How does a binder grip a surface where charged and greasy side chains lie side by side? It has to cover the nonpolar groups while compensating any charges it takes out of water. Here the surface is a patch of helix, strand and loop on a response regulator from Ferrovibrio, and the binder is a nanobody.

Target sequence, possibly a single domain of the protein: MPHTHMMMLAAQQPPKAAVVLVVEDDDLVRLMTVDYLESCGYLVLEADNAAKARAWFERQAIDLMFTDVQMPGDMDGIALAEWARANHPTVPVIVTSGVASELARYAAGLMMAKPYDLDAVHARIQAALGKRILPSG

Starting nanobody: QVKLEESGGGLVQAGGSLRLSCAASGSTFNIFSMGWFRQAPGKEREFVADIVPKWDRTYYADSVKGRFTIYRDNYKNTVYLQMNSLKPEDTAVYYCNAFDEKTMEDYWGQGTQVTVSS

Computed backbone of the complex, before any changes:
Amino acid sequence: MPHTHMMMLAAQQPPKAAVVLVVEDDDLVRLMTVDYLESCGYLVLEADNAAKARAWFERQAIDLMFTDVQMPGDMDGIALAEWARANHPTVPVIVTSGVASELARYAAGLMMAKPYDLDAVHARIQAALGKRILPSG
Amino acid sequence: QVKLEESGGGLVQAGGSLRLSCAASGSTFNIFSMGWFRQAPGKEREFVADIVPKWDRTYYADSVKGRFTIYRDNYKNTVYLQMNSLKPEDTAVYYCNAFDEKTMEDYWGQGTQVTVSS
Repeated sequence: MPHTHMMMLAAQQPPKAAVVLVVEDDDLVRLMTVDYLESCGYLVLEADNAAKARAWFERQAIDLMFTDVQMPGDMDGIALAEWARANHPTVPVIVTSGVASELARYAAGLMMAKPYDLDAVHARIQAALGKRILPSG
Repeated sequence: QVKLEESGGGLVQAGGSLRLSCAASGSTFNIFSMGWFRQAPGKEREFVADIVPKWDRTYYADSVKGRFTIYRDNYKNTVYLQMNSLKPEDTAVYYCNAFDEKTMEDYWGQGTQVTVSS
């Protein structure tokens, strides 16, 4: 049996881990962020561009997206955040950048200026998820 | 490298059931998110169901929720889609997808036809 509680699938133990999508094109930065957030208890999904991020929204319920602005492909992180706001309005999005003009462009949502500690990312995610009234602890 | 082999498609009457299987060869099954997509003639491919390796978390398209169940058997490297209460609008080619989160690569099966007669 692959699951501890398979005989009662509908009775699987709450609370479920929050699902956080990390969108970051730098492999090392993404790896470090993902590893840290997993150690905090999140289920972390990862994407290295906006197209992969949008594919995750199609195939999994996402509780929060954490995205950098600068990334290759058809959308930068601000365009991705606006897409998510239009298509998945209950999902908070945190956008991060080290460029002040990019931070100013995304006035509609949560921003994090670089540089930051990963502890600050976790705290900001918890704050954003708390505003959604999550079944946490 | 990963190869996906779907089976279990066929012709079934409305209200009937089918179980699709997707066997992965190439060994690293436990790191893949496995999913099913479908494409009806003249329509875009659409998402059906997904299961991620962590916690076996599942997710379903609204059109199949409550009727379809995805699950996996890590010992057989196989993901299943149990399809109950089938409707004519479920008629499509069903594709298995494996997504490797570490390499960001997709793998797709060749598809299996499901036809639901009214």

Numbering runs sequentially along each chain and follows no antibody scheme. Every structure and every change in binding is a computed prediction, with nothing measured. Each mutant carries replacements in the incumbent, the best binder so far.

Problem: Would Ser33Thr be considered an affinity-maturing change?

Solution: No, predicted affinity stays flat, and serine is kept. In CDR1, Ser33 rests against target Trp56, whereas threonine only grazes target Trp56 and Arg59. Elsewhere, contacts with target Val44 and Lys52 disappear at no evident cost.

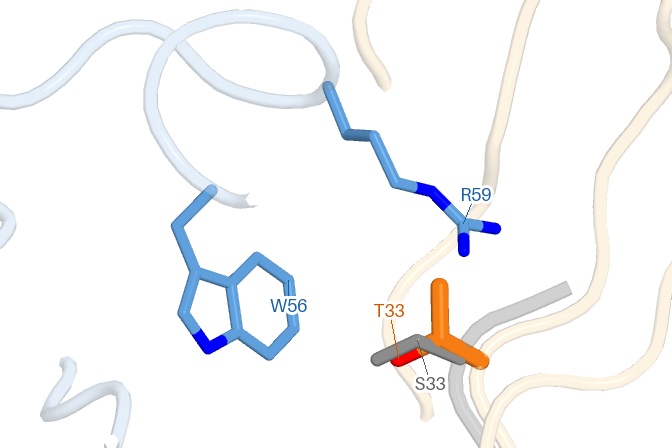
Ser33Thr beside target Trp56 and Arg59, with the old side chain gray, the new one orange and target residues blue. Only one of the repeated predictions is pictured each time, with dashes for its possible hydrogen bonds; only those that persist from model to model count as bonds in the text.

Problem: Is Val52Thr/Tyr59Val an upgrade over the incumbent?

Solution: No, it is a predicted downgrade. In CDR2, Val52 meets target Gln60, and Tyr59 lies across target Arg59, Gln60 and Ala61. The mutant cannot be placed reliably. Losing the broad ring may be responsible, but the two replacements cannot be separated.

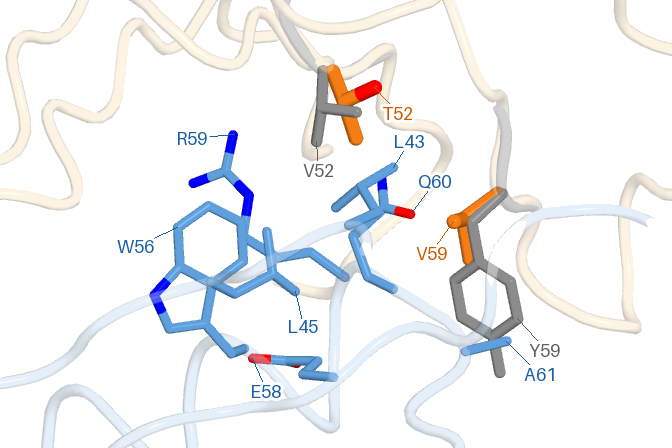
Val52Thr/Tyr59Val laid onto the incumbent's pose, near target Trp56, Arg59, Gln60 and Ala61.

Problem: How would you characterise the impact of Asp100Ser on the bound state?

Solution: Its modelled stability is essentially unaltered, and aspartate stays. Neither residue at this CDR3 position touches the target steadily. Binder Phe37 and Trp55 lose their respective contacts with target Arg59 and Ala17, which suggests that these are dispensable.

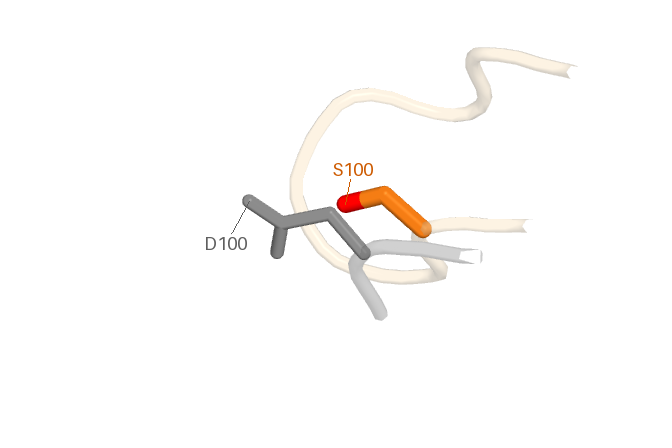
Asp100Ser, with no target residue near enough to draw.

Problem: True or false: Asp56Gln would outperform the incumbent in binding the target.

Solution: False, the two are predicted to tie, so the incumbent stands. Neither side chain holds a lasting target contact. Binder Lys54 gives up its hydrogen bond to the target's Val44 backbone, and binder Trp55 leaves target Ala17, without apparent penalty.

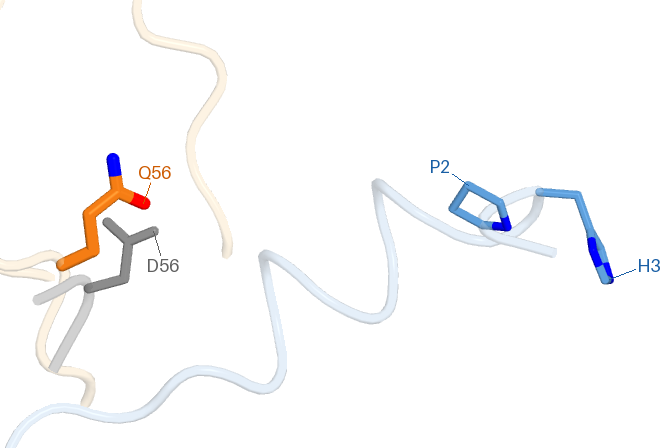
Asp56Gln with target Pro2 and His3.

Problem: Report the expected binding outcome of Val52His/Tyr59Gln.

Solution: Binding is likely impaired relative to the incumbent, and no dependable pose emerges. Both pairs tried at these positions make residue 52 more polar and remove the tyrosine ring. Either change could spoil the packing around target Gln60.

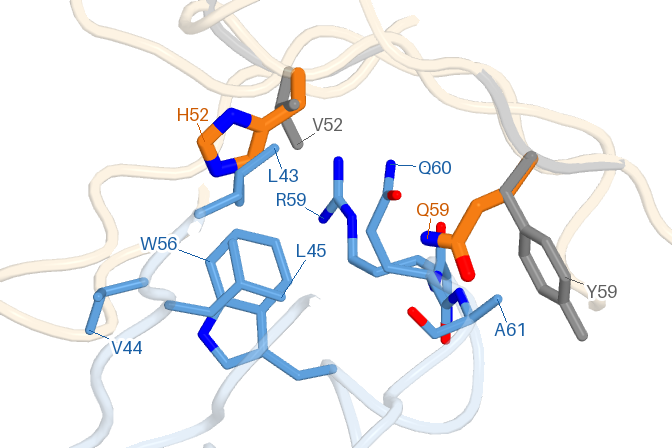
Val52His/Tyr59Gln superimposed on the incumbent's pose, near target Leu45, Trp56, Arg59 and Gln60.

Problem: Would Asp50Ile mature affinity?

Solution: No, it erodes predicted affinity. Asp50 of CDR2 packs against target Arg59, forms a salt bridge with it and hydrogen-bonds to target Gln60. Isoleucine can make neither polar interaction, which plausibly explains why the mutant finds no settled placement.

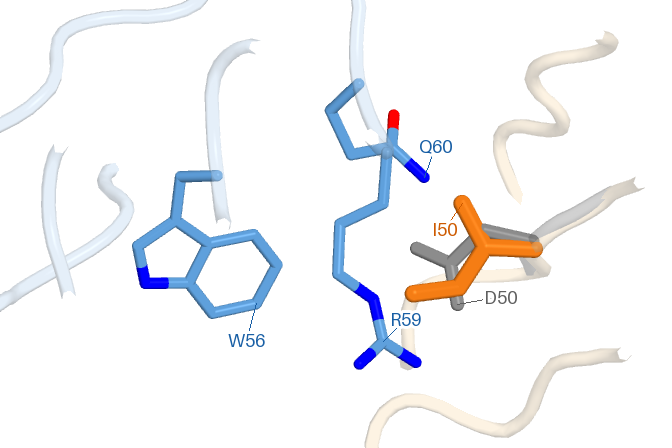
Asp50Ile laid onto the incumbent's pose, with target Trp56, Arg59 and Gln60.

Problem: Is Met34Phe/Asp50Tyr an upgrade for binding?

Solution: No, it is computed to be a downgrade, with an uncertain pose. Binder Met34 only brushes target Arg59, while Asp50 pairs with its charge. Loss of the carboxylate is the natural suspect, although the phenylalanine may contribute.

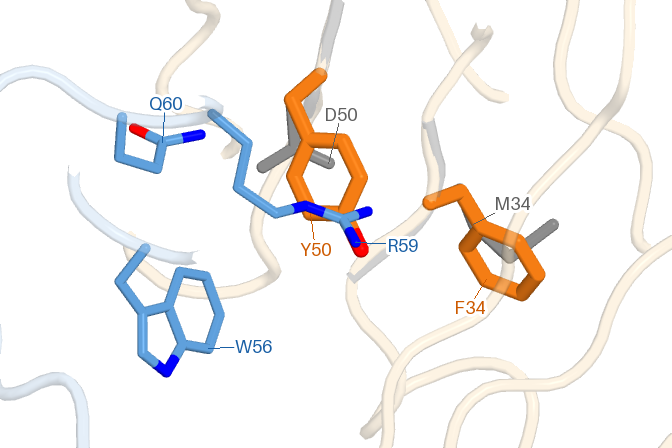
Met34Phe/Asp50Tyr overlaid on the incumbent's pose, with target Trp56, Arg59 and Gln60.

Problem: How does Ile51Val/Asp56Arg affect the bound state?

Solution: The modelled bound state is destabilised, and its geometry becomes unreliable. Binder Ile51 hardly reaches target Gln60 and binder Asp56 has no steady partner, so the contacts do not explain this result.

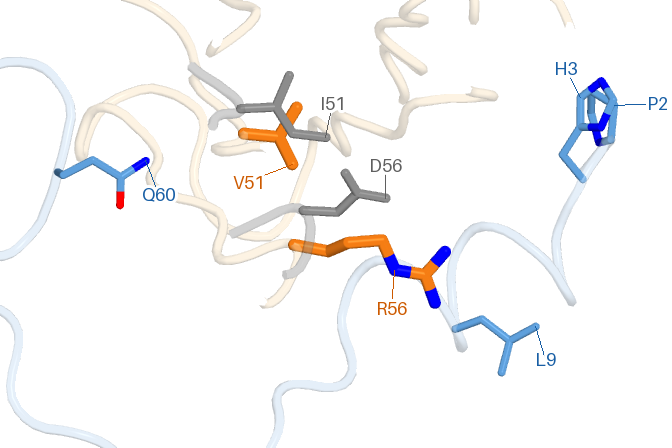
Ile51Val/Asp56Arg with target Pro2, His3, Leu9 and Gln60.

Problem: True or false: Lys102Gly/Met104Ala would outperform the incumbent.

Solution: True, it is predicted to bind better, and it becomes the incumbent. Trimming these CDR3 side chains sacrifices the salt bridge from Lys102 to target Glu46 and the packing of Met104 against target Arg30, Glu46, Ala47 and Asp48. Gly102 just grazes target Lys52, and Ala104 keeps the backbone hydrogen bond to that lysine.

Meanwhile binder Phe99 gains contact with target Ala55 and Arg59, although Lys54 loses its bond to target Val44 and Trp55 leaves target Ala17. Shedding long, flexible side chains may let CDR3 settle closer to the target helix, but neither replacement can be credited alone.

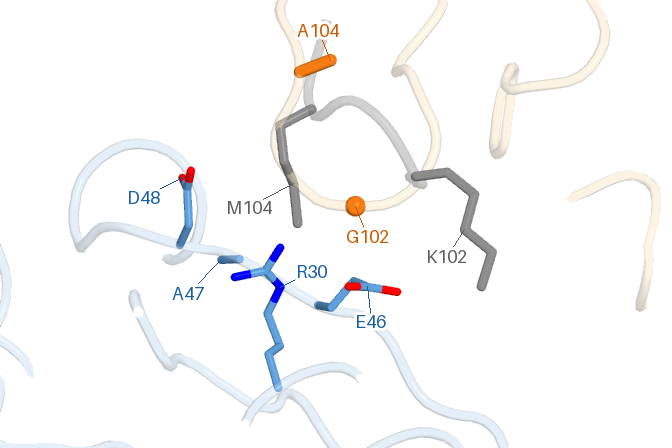
Lys102Gly/Met104Ala with target Arg30, Glu46, Ala47 and Asp48.

Problem: Report the expected outcome of Ser33Gly/Phe99Trp relative to the new incumbent.

Solution: Binding is likely much impaired, with no trustworthy pose. Binder Phe99 fits against target Lys52, Ala55, Trp56 and Arg59, and binder Ser33 also meets that tryptophan. An indole may be too large here, or glycine may remove support and loosen CDR1.

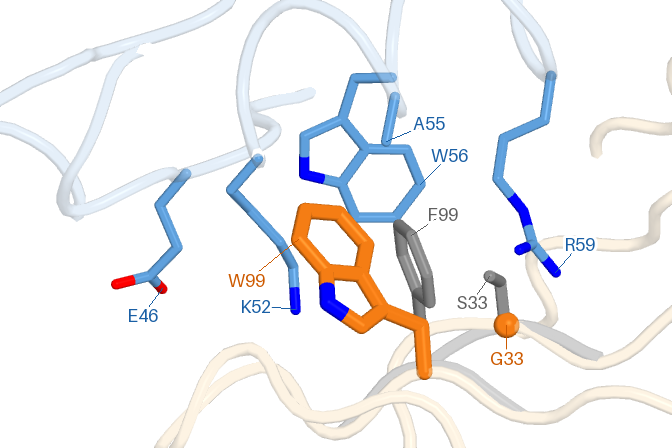
Ser33Gly/Phe99Trp laid onto the incumbent's pose, near target Lys52, Ala55, Trp56 and Arg59.

Problem: Would Trp55Tyr count as an affinity-maturing change?

Solution: Yes, it matures predicted affinity and is carried forward. In the incumbent, this CDR2 tryptophan lies against target strand residues Leu43 and Val44. Tyrosine preserves that packing and adds hydrogen bonds to target Glu38 and the Val44 backbone. The gain probably comes from one residue serving both the nonpolar surface and the polar groups beside it.

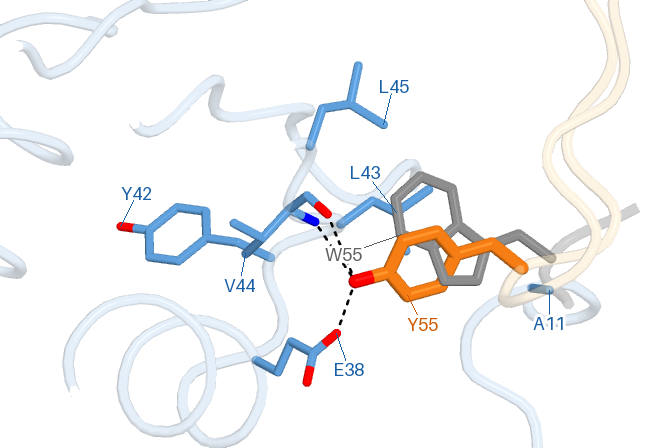
Trp55Tyr with target Glu38, Tyr42, Leu43 and Val44.

Problem: Is Ser33Leu/Asp50Glu an upgrade over the incumbent?

Solution: No, it is a steep predicted downgrade, and the mutant has no clear placement. Binder Ser33 now hydrogen-bonds to target Arg59 as well as touching Trp56, so it shares that arginine with binder Asp50. Larger side chains at either position could crowd this arrangement.

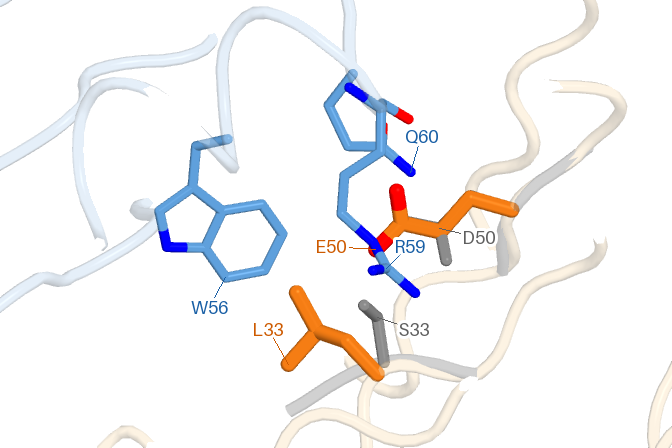
Ser33Leu/Asp50Glu superimposed on the incumbent's pose, with target Trp56, Arg59 and Gln60.

Problem: What is the impact of Thr58Ala on the bound state?

Solution: Its computed stability is about the same, and threonine is retained. Binder Thr58 only skims target Gln60 and alanine makes no steady contact, so there seems little to lose.

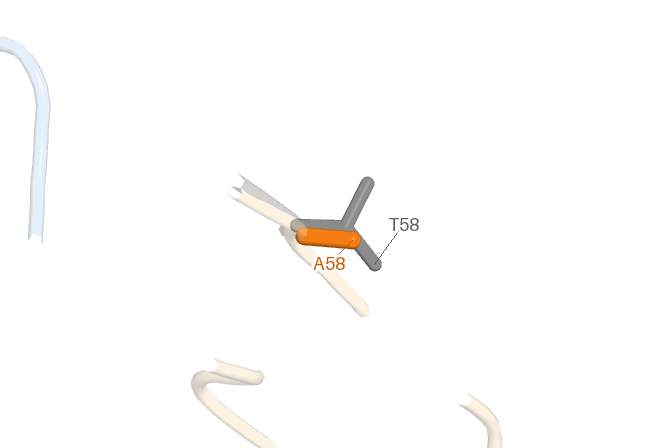
Thr58Ala, with no target residue close enough to show.

Problem: True or false: Asp50Trp would outperform the incumbent.

Solution: False, it is expected to underperform badly. No reliable pose is found. Tryptophan removes the charge that pairs with target Arg59 and probably forces a bulky ring into the polar junction with target Gln60.

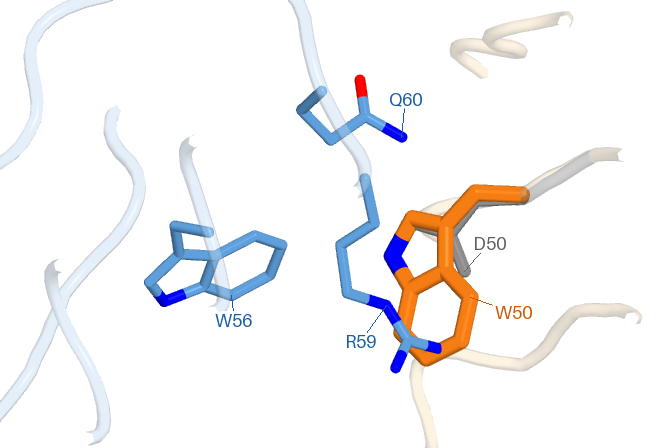
Asp50Trp overlaid on the incumbent's pose, with target Trp56, Arg59 and Gln60.

Problem: Report the expected binding outcome of Tyr55Arg.

Solution: Binding is likely severely impaired, and the pose is unresolved. Arginine could in principle pair with target Glu38. Its flexible, charged chain, however, presumably cannot reproduce the way an aromatic ring covers target Leu43 and Val44, or the geometry of tyrosine's hydrogen bonds.

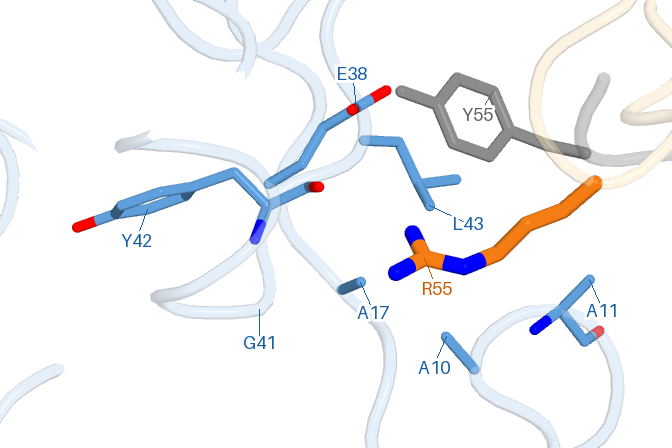
Tyr55Arg laid onto the incumbent's pose, near target Glu38, Tyr42 and Leu43.

Problem: Would Asp50Glu alone mature affinity?

Solution: No, it sharply erodes predicted affinity and leaves no convincing pose. Glutamate keeps the charge but adds a methylene. Since isoleucine and tryptophan also fare worse, target Arg59 and Gln60 appear to need a carboxylate at aspartate's reach. This replacement could by itself account for the Ser33Leu/Asp50Glu result.

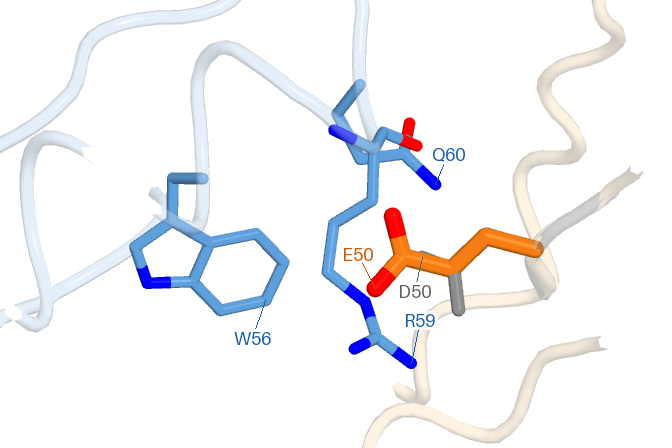
Asp50Glu superimposed on the incumbent's pose, with target Trp56, Arg59 and Gln60.

Problem: Is Arg57Ile an upgrade for binding?

Solution: Yes, it is a predicted upgrade and is kept. In the incumbent, Arg57 of CDR2 touches target Val19 and hydrogen-bonds to target Gln60. Isoleucine simply packs against that glutamine. The contacts alone do not explain the gain, though a compact, neutral side chain may cost less to desolvate and immobilise.

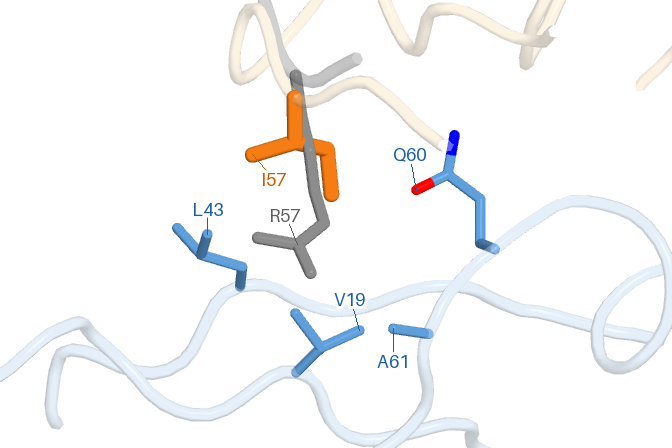
Arg57Ile with target Val19, Leu43, Gln60 and Ala61.

The best design overall carries Trp55Tyr/Arg57Ile/Lys102Gly/Met104Ala. It is predicted to bind far better than the starting nanobody, and its interface is modelled with confidence.

Final sequence: QVKLEESGGGLVQAGGSLRLSCAASGSTFNIFSMGWFRQAPGKEREFVADIVPKYDITYYADSVKGRFTIYRDNYKNTVYLQMNSLKPEDTAVYYCNAFDEGTAEDYWGQGTQVTVSS

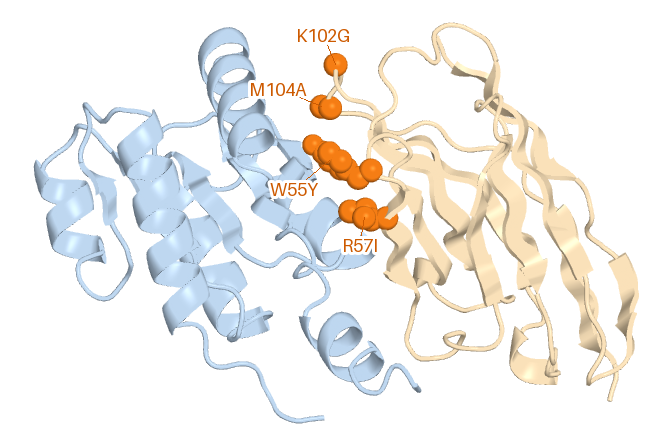
The final complex, with the target pale blue, the binder pale orange and side chains that differ from the start as orange spheres.

The predictions favor a binder built around target Trp56, Arg59 and Gln60. Binder Asp50 supplies a short carboxylate, while Ser33 and Asn97 add hydrogen bonds to the arginine. Binder Phe32, Phe47, Val52, Tyr59 and Phe99 provide the surrounding, largely aromatic packing. The predictions also favor tyrosine at binder position 55, where it packs on the target strand and bonds to target Glu38, along with isoleucine at 57 and small residues at 102 and 104, tested only as a pair.

They argue against lengthening or neutralising binder Asp50 and against arginine at 55. The paired replacements at binder positions 52 and 59, 33 and 99, and 51 and 56 are also disfavored, though individual blame is unresolved. On this surface a charge seems to help when it is precisely placed, and a salt bridge elsewhere can be given up in a design that is predicted to bind better.